Side-chain replacements in a minibinder against a Jannaschia MarR regulator

The starting design was a 64-residue minibinder that laid two helices against a DNA-binding MarR family transcriptional regulator from Jannaschia. All structures and effects on binding were computed, and none was tested experimentally.

Target sequence: MPDDQTSREAELRQTFAIFNEVAIVAQLSRTMFEARLPDGAGVPHFSLVNHLTRVRDGQTPLALARAFQVPKNTMTHTISGAVKHGWVVLKPHPTDGRSKTVWLTEAGRAFRKEAIAALAPDLAEVNAATTPEDRAALLERLTELRVFLDAYRDPKGSSG

Starting binder sequence: NEESKEDKLFTFYQMMAQFKQMKRLFAQMAKNAQSPSELQLIKELFQEYKENFQEMLRELKEQQ

A model of the two together, with the target as the first chain:
């Protein structure tokens, strides 16, 4: 039978290799997506409008900074840029007049749709190089890993 | 430009937060190491991860 120590070491190497591959793929995909965004738009602007669409509209800058794990002043800079582009608007917080909430506009929804559409040729090449079965399995395993890492970061649960 | 610089800072902070989480995971794995050779392996693997992370930070700075 395989040595327990040798098998455990092989598993450690595989786990570290997975984390290295995830980091590299994230960097490569970010670079690919940035090349498709219009002038003056960055991945942070897309991330903002995507989050408001898929998770929840009308969040405070502080809640968004927490969700993105960036300092509040960094988040307010991204929000300000999105306001200048017309992708979001700020509204007073319903119960705290000194706070603001960040809301998608129709232009913000259109920006998100157009950015995703601009990526379509790149996604088609990825799809051609892979199989549906492999993509489904990879998505499932990556989702499981994300759920684990989210819980590990915040044992009380931080919903994104 | 100023907006591009701030976009890089956004990405930088996200990358640092991810690195901090990975550092905690590696520390826990080292704490649970079952032998000195396993502990040494974990340290070497983390060093490799750290070097890869530093390369990705350099690439972020060189973009544009």
């Amino acid at each position: 039978m395989p040595d327990d120590q040798t098998s455990r070491e092989a598993e450690l190497r595989q786990t570290f290799a997975i984390f290295n591959e995830v980091a590299i793929v994230a960097q490569l995909s970010r670079t690919m997506f940035e090349a498709r965004l219009p002038d003056g738009a960055g991945v942070p602007h897309f991330s903002l409008v995507n989050h408001l669409t898929r998770v929840r509209d009308g969040q405070t800058p502080l809640a968004l900074a927490r969700a993105f794990q960036v300092p509040k002043n960094t988040m307010t800079h991204t929000i300000s840029g999105a306001v200048k582009h017309g992708w979001v608007v700020l509204k007073p917080h319903p119960t705290d007049g000194r706070s603001k909430t960040v809301w998608l506009t129709e232009a913000g929804r259109a920006f998100r749709k157009e950015a995703i559409a601009a990526l379509a040729p790149d996604l088609a090449e990825v799809n051609a190089a892979t199989t549906p079965e492999d993509r489904a399995a990879l998505l499932e395993r990556l989702t499981e890993l994300r759920v684990f890492l989210d819980a590990y970061r915040d044992p009380k649960g931080s919903s994104g | 430009n100023e907006e591009s610089k701030e976009d890089k800072l956004f990405t930088f902070y996200q990358m640092m937060a991810q690195f901090k989480q990975m550092k905690r995971l590696f520390a826990q794995m080292a704490k649970n190491a079952q032998s000195p050779s396993e502990l040494q392996l974990i340290k070497e693997l983390f060093q490799e991860y750290k070097e890869n992370f530093q390369e990705m930070l350099r690439e972020l700075k060189e973009q544009q």

Binder helix 1 set F10 in a largely nonpolar pocket around target F68, then ran past target Y152, F19 and F16. Helix 2 returned along the target from Q5 to Q27. Each mutant was made from and compared with the incumbent, the best design to that point, and its replacements were kept only if it became the new incumbent.

1. The binder received F to M at position 10 and S to G at position 37. F10 had nestled among target P44, F68, V70, T74, M75 and T78, while S37 had hydrogen-bonded to target Q5. With these replacements made, predicted binding was poorer. M10 missed target F68 and G37 lost the hydrogen bond, so either could have been responsible.

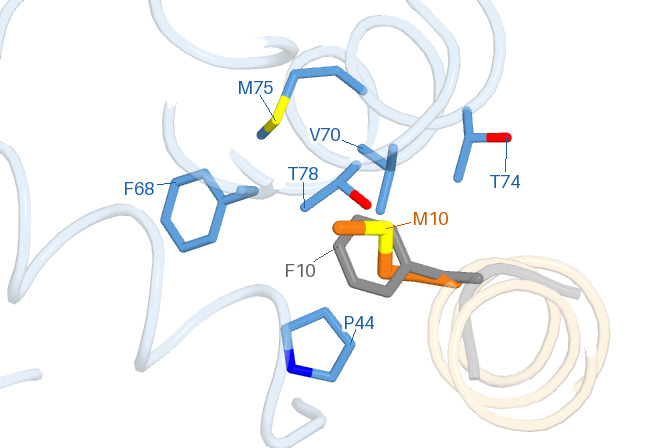
F to M at binder position 10, with the old side chain gray, the new one orange, and target residues including F68 and M75 blue. In every panel, a dashed line is a polar contact in that particular model; the text goes by what most predictions agree on, which may be fewer bonds.

2. This mutant combined Q to L at position 21 with Q to R at loop position 34. Q21 had touched target R153 and hydrogen-bonded to the target L149 backbone; Q34 had hydrogen-bonded to target R8. Predicted affinity increased, making this the incumbent. L21 lay against target L149, Y152 and R153, and this nonpolar packing plausibly outweighed the like charge that R34 brought near target R8, although neither replacement was tested alone.

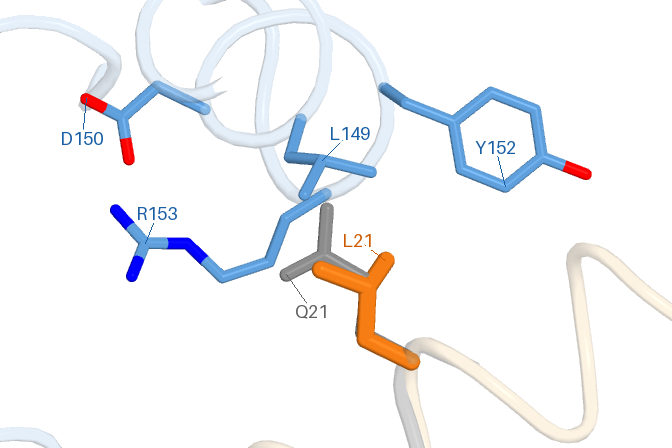
Q to L at binder position 21, beside target L149, Y152 and R153.

3. F to E at position 10 altered the pocket residue, and E to Q at position 38 altered the salt-bridge partner of target R8. The prediction was a large regression from the incumbent. No reliable pose emerged, but burying a carboxylate and removing a charge pair could both have been costly.

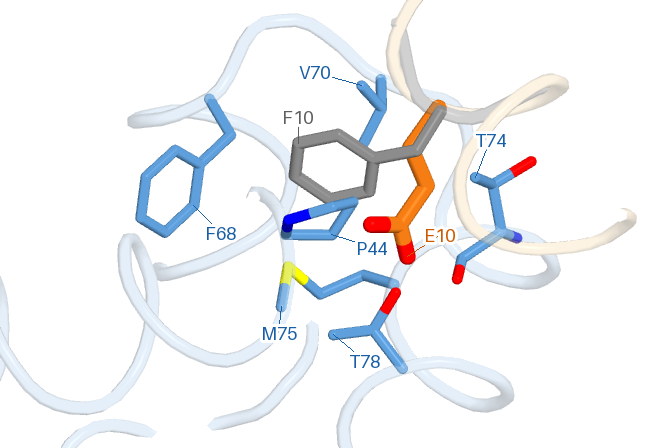
F to E at binder position 10, overlaid on the earlier pose, among target P44, F68 and M75.

4. L to I at position 25 accompanied E to L at position 38. L25 had contacted target F19 and Y152, and E38 target R8 and L12. The mutant was expected to bind less avidly. I25 lost target F19, while L38 rested against target Q5 and R8 without a salt bridge; both losses may have mattered.

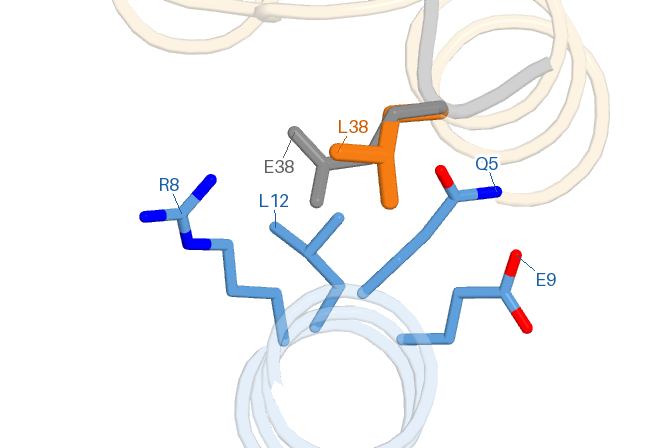
E to L at binder position 38, near target Q5, R8 and L12.

5. F to L at position 26, which lay against target F16, came with E to T at position 38, opposite target R8. Computed affinity diminished. L26 still met target F16, but T38 only grazed the surface and binder R34 left target R8. The missing salt bridge was again a plausible cause.

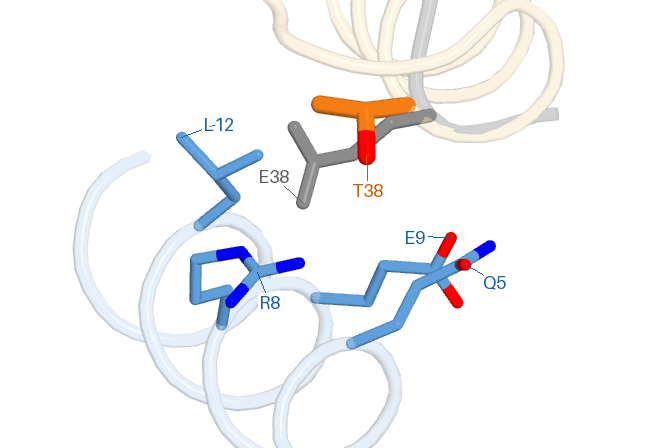
E to T at binder position 38, near target R8, E9 and L12.

6. The replacements were N to S at position 32, which skimmed target R8, and M to R at position 56, which rested on target A23, I24 and Q27. Predicted binding was comparable, so the incumbent stood. S32 stayed peripheral, while R56 kept the old contacts and added a backbone hydrogen bond to target Q27. Arginine's aliphatic stem probably stood in for methionine.

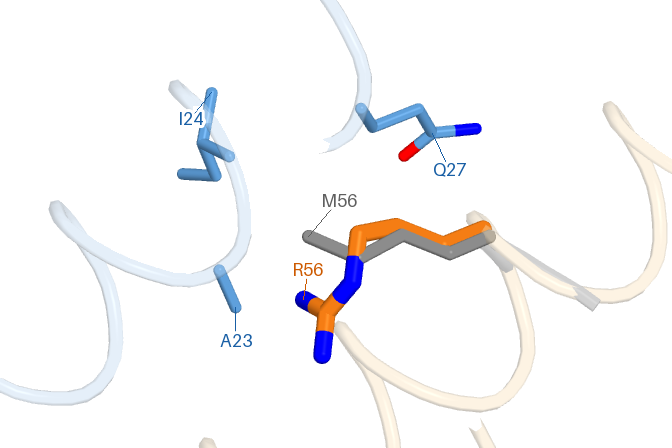
M to R at binder position 56, beside target A23, I24 and Q27.

7. R to F at position 24 was paired with N to V at position 52. R24 had hydrogen-bonded with target Y152 and R153, whereas N52 had only brushed target N20, A23 and I24. Modelled affinity decreased. F24 met target Y152 and V52 met target I24, but this packing apparently could not repay the lost hydrogen bonds.

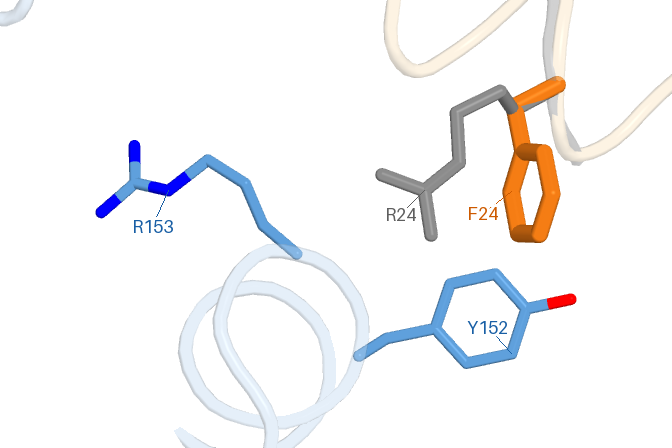
R to F at binder position 24, beside target Y152 and R153.

8. L to V at positions 41 and 45 shortened helix 2 residues that together covered target E9, L12, R13 and F16. The computed result was a regression. Neither valine reached target L12, suggesting that side-chain length mattered more than a new salt bridge between binder E44 and target R13.

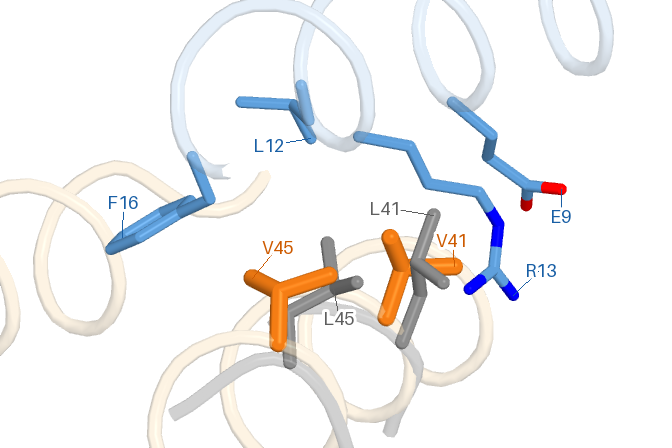
L to V at binder positions 41 and 45, facing target E9, L12, R13 and F16.

9. R to A at position 34, next to target R8, joined L to F at position 45, over target L12, R13 and F16. The binder was predicted to hold the target less tightly. A34 scarcely reached target R8, and F45 kept leucine's partners. Lost loop packing or an awkward ring fit was possible, but the contacts did not settle which.

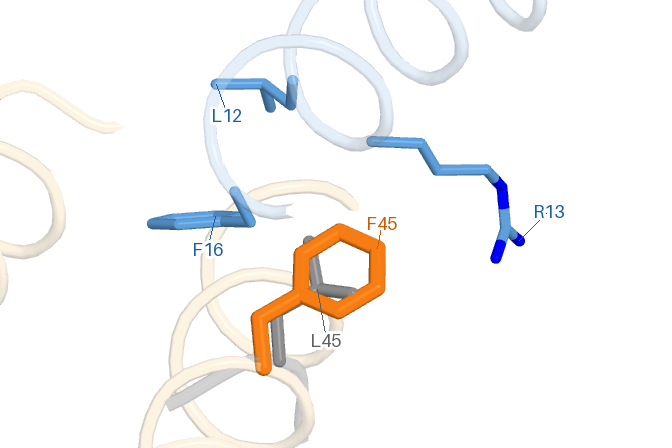
L to F at binder position 45, facing target L12, R13 and F16.

10. R to N at position 24 and Q to L at position 28 changed, respectively, a hydrogen-bonding partner and a glancing neighbour of target Y152. Predicted affinity fell below the incumbent's. L28 settled against that tyrosine, but N24 hardly touched it, probably being too short to reproduce arginine's bonds.

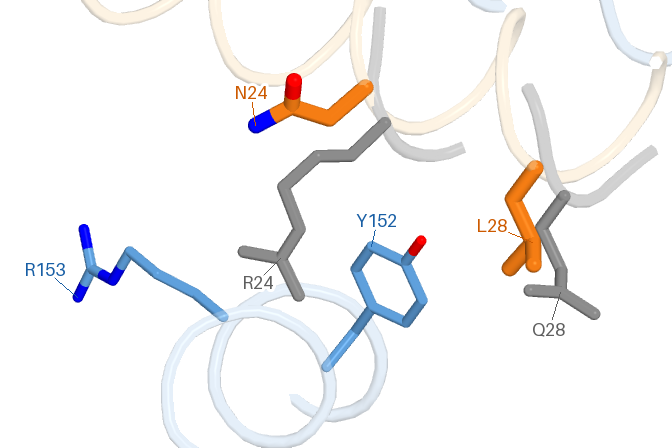
R to N at binder position 24 and Q to L at position 28, near target Y152 and R153.

11. A to G at position 17, which touched target Q69, came with R to Q at position 34, beside target R8. Binding was expected to be poorer. Q34 regained its hydrogen bond to target R8, while G17 nearly lost contact. Glycine's lack of a methyl group and low helix propensity offered a likely explanation.

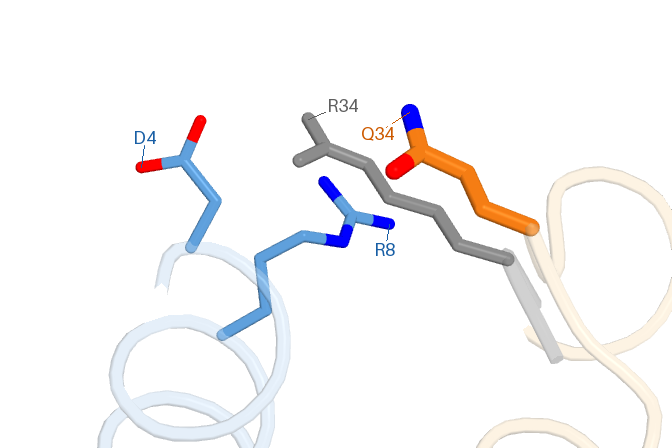
R to Q at binder position 34, near target D4 and R8.

12. This mutant carried N to Y at position 32, at the fringe of target R8, and L to K at position 45, which covered target L12, R13 and F16. Computed affinity decreased. Y32 remained marginal, whereas K45 lost target L12 and placed a positive charge near target R13, probably trading packing for repulsion.

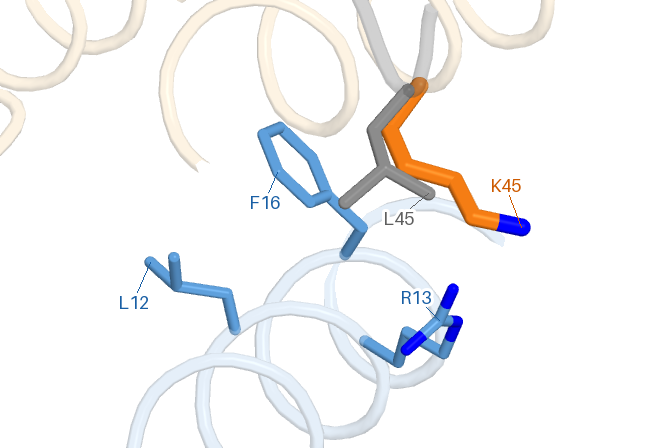
L to K at binder position 45, facing target L12, R13 and F16.

13. F to K at position 10, in the pocket, accompanied Q to L at position 14, which had hydrogen-bonded to the target F68 backbone. A severe regression was predicted. The binder could not be placed with confidence; presumably lysine suited the nonpolar pocket poorly, and leucine's side chain could not supply the hydrogen bond.

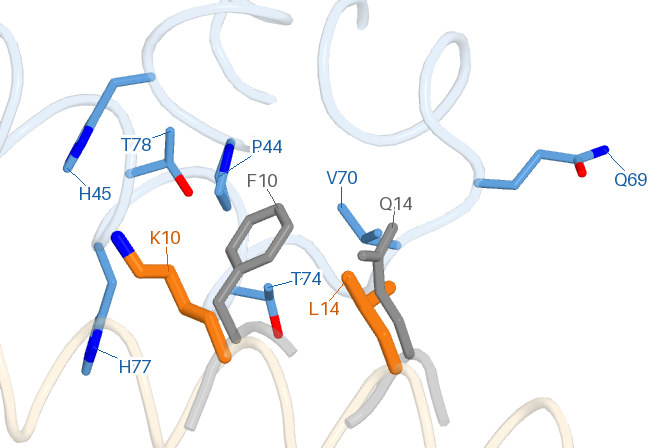
F to K at binder position 10 and Q to L at position 14, with target P44, V70 and T74.

14. Y to R at position 13 came with M to L at position 29. Y13 had lain across target V70, P71 and T74, and M29 against target F16. Less avid binding was predicted. R13 exchanged packing against target T74 for a hydrogen bond, and L29 additionally reached target L12. The contacts gave no clear explanation, though a flat ring may have fitted better.

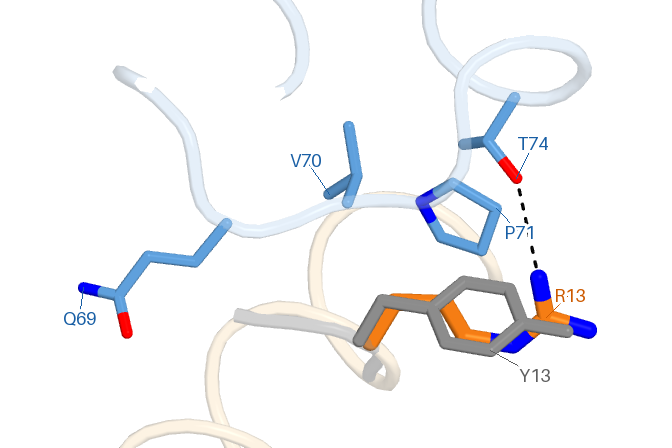
Y to R at binder position 13, beside target V70, P71 and T74.

15. E to R at position 3, which grazed target G40 and H85, joined R to Q at position 34, against target R8. Predicted affinity was retained, and the incumbent stayed. R3 made no lasting contact and Q34 still touched target R8, suggesting that arginine at position 34 was dispensable.

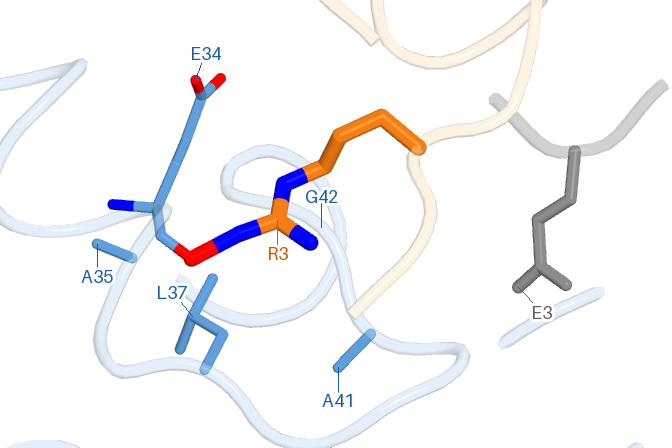
E to R at binder position 3, with the old binder overlaid on the new pose, near target A41 and G42.

16. Q to R at positions 28 and 63 changed residues that had lightly touched target Y152 and E34, respectively. Modelled binding was comparable, and neither replacement was kept. R28 leaned on target Y152 and R63 skimmed target T31, consistent with tolerant positions at the rim.

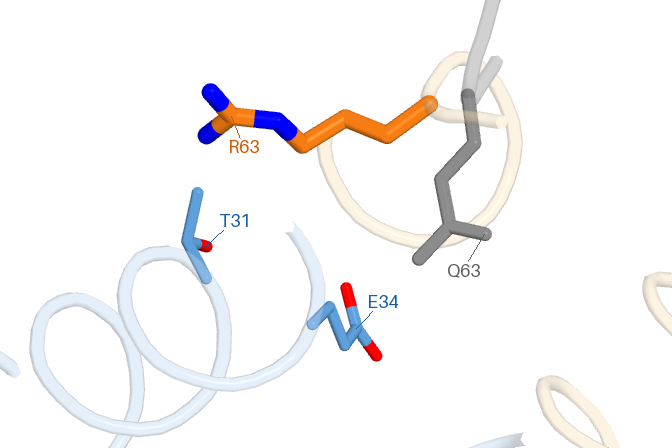
Q to R at binder position 63, near target T31 and E34.

17. M to L at position 56, over target A23, I24 and Q27, was combined with L to F at position 60, which had lacked a steady contact. Predicted affinity increased, and the mutant became the incumbent. L56 kept methionine's partners and added a backbone hydrogen bond to target Q27, while F60 brushed target Q27 and R30. Binder S37 and Q63 gained hydrogen bonds to target Q5 and T31. Helix 2 may have seated better, although these bonds had also appeared in mutants that brought no gain.

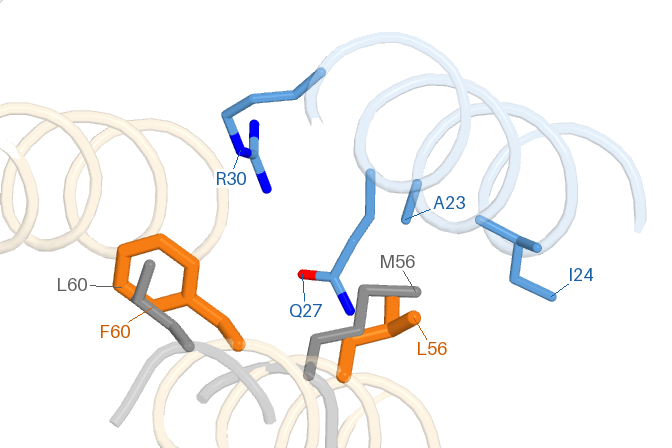
M to L at binder position 56 and L to F at position 60, beside target A23, I24, Q27 and R30.

The best design carried L21, R34, L56 and F60. It was predicted to bind far better than the start, with a confidently modelled interface.

Its sequence: NEESKEDKLFTFYQMMAQFKLMKRLFAQMAKNARSPSELQLIKELFQEYKENFQELLREFKEQQ

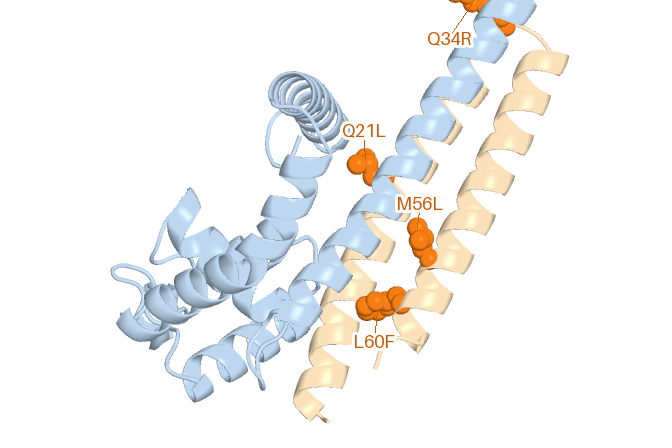
The final complex, with the target pale blue, the binder pale orange, and side chains differing from the start as orange spheres.

Because replacements came in pairs, individual preferences remained inferences. On binder helix 1, the predictions favored phenylalanine at position 10 for the nonpolar pocket, supported by Y13, hydrogen-bonding Q14 and A17. Around target Y152 they favored leucines at binder positions 21 and 25 and a long hydrogen-bond donor, arginine, at 24. On helix 2 they favored glutamate at 38 opposite target R8, leucines at 41 and 45 over target L12, and L56 together with F60. Binder positions 3, 28, 32, 34 and 63 appeared more tolerant. The predictions went most strongly against mutants with a charge at position 10, and also against those that lost the salt bridge at 38, lost the hydrogen bonds at 24, or put a shorter, aromatic or positive side chain at 45.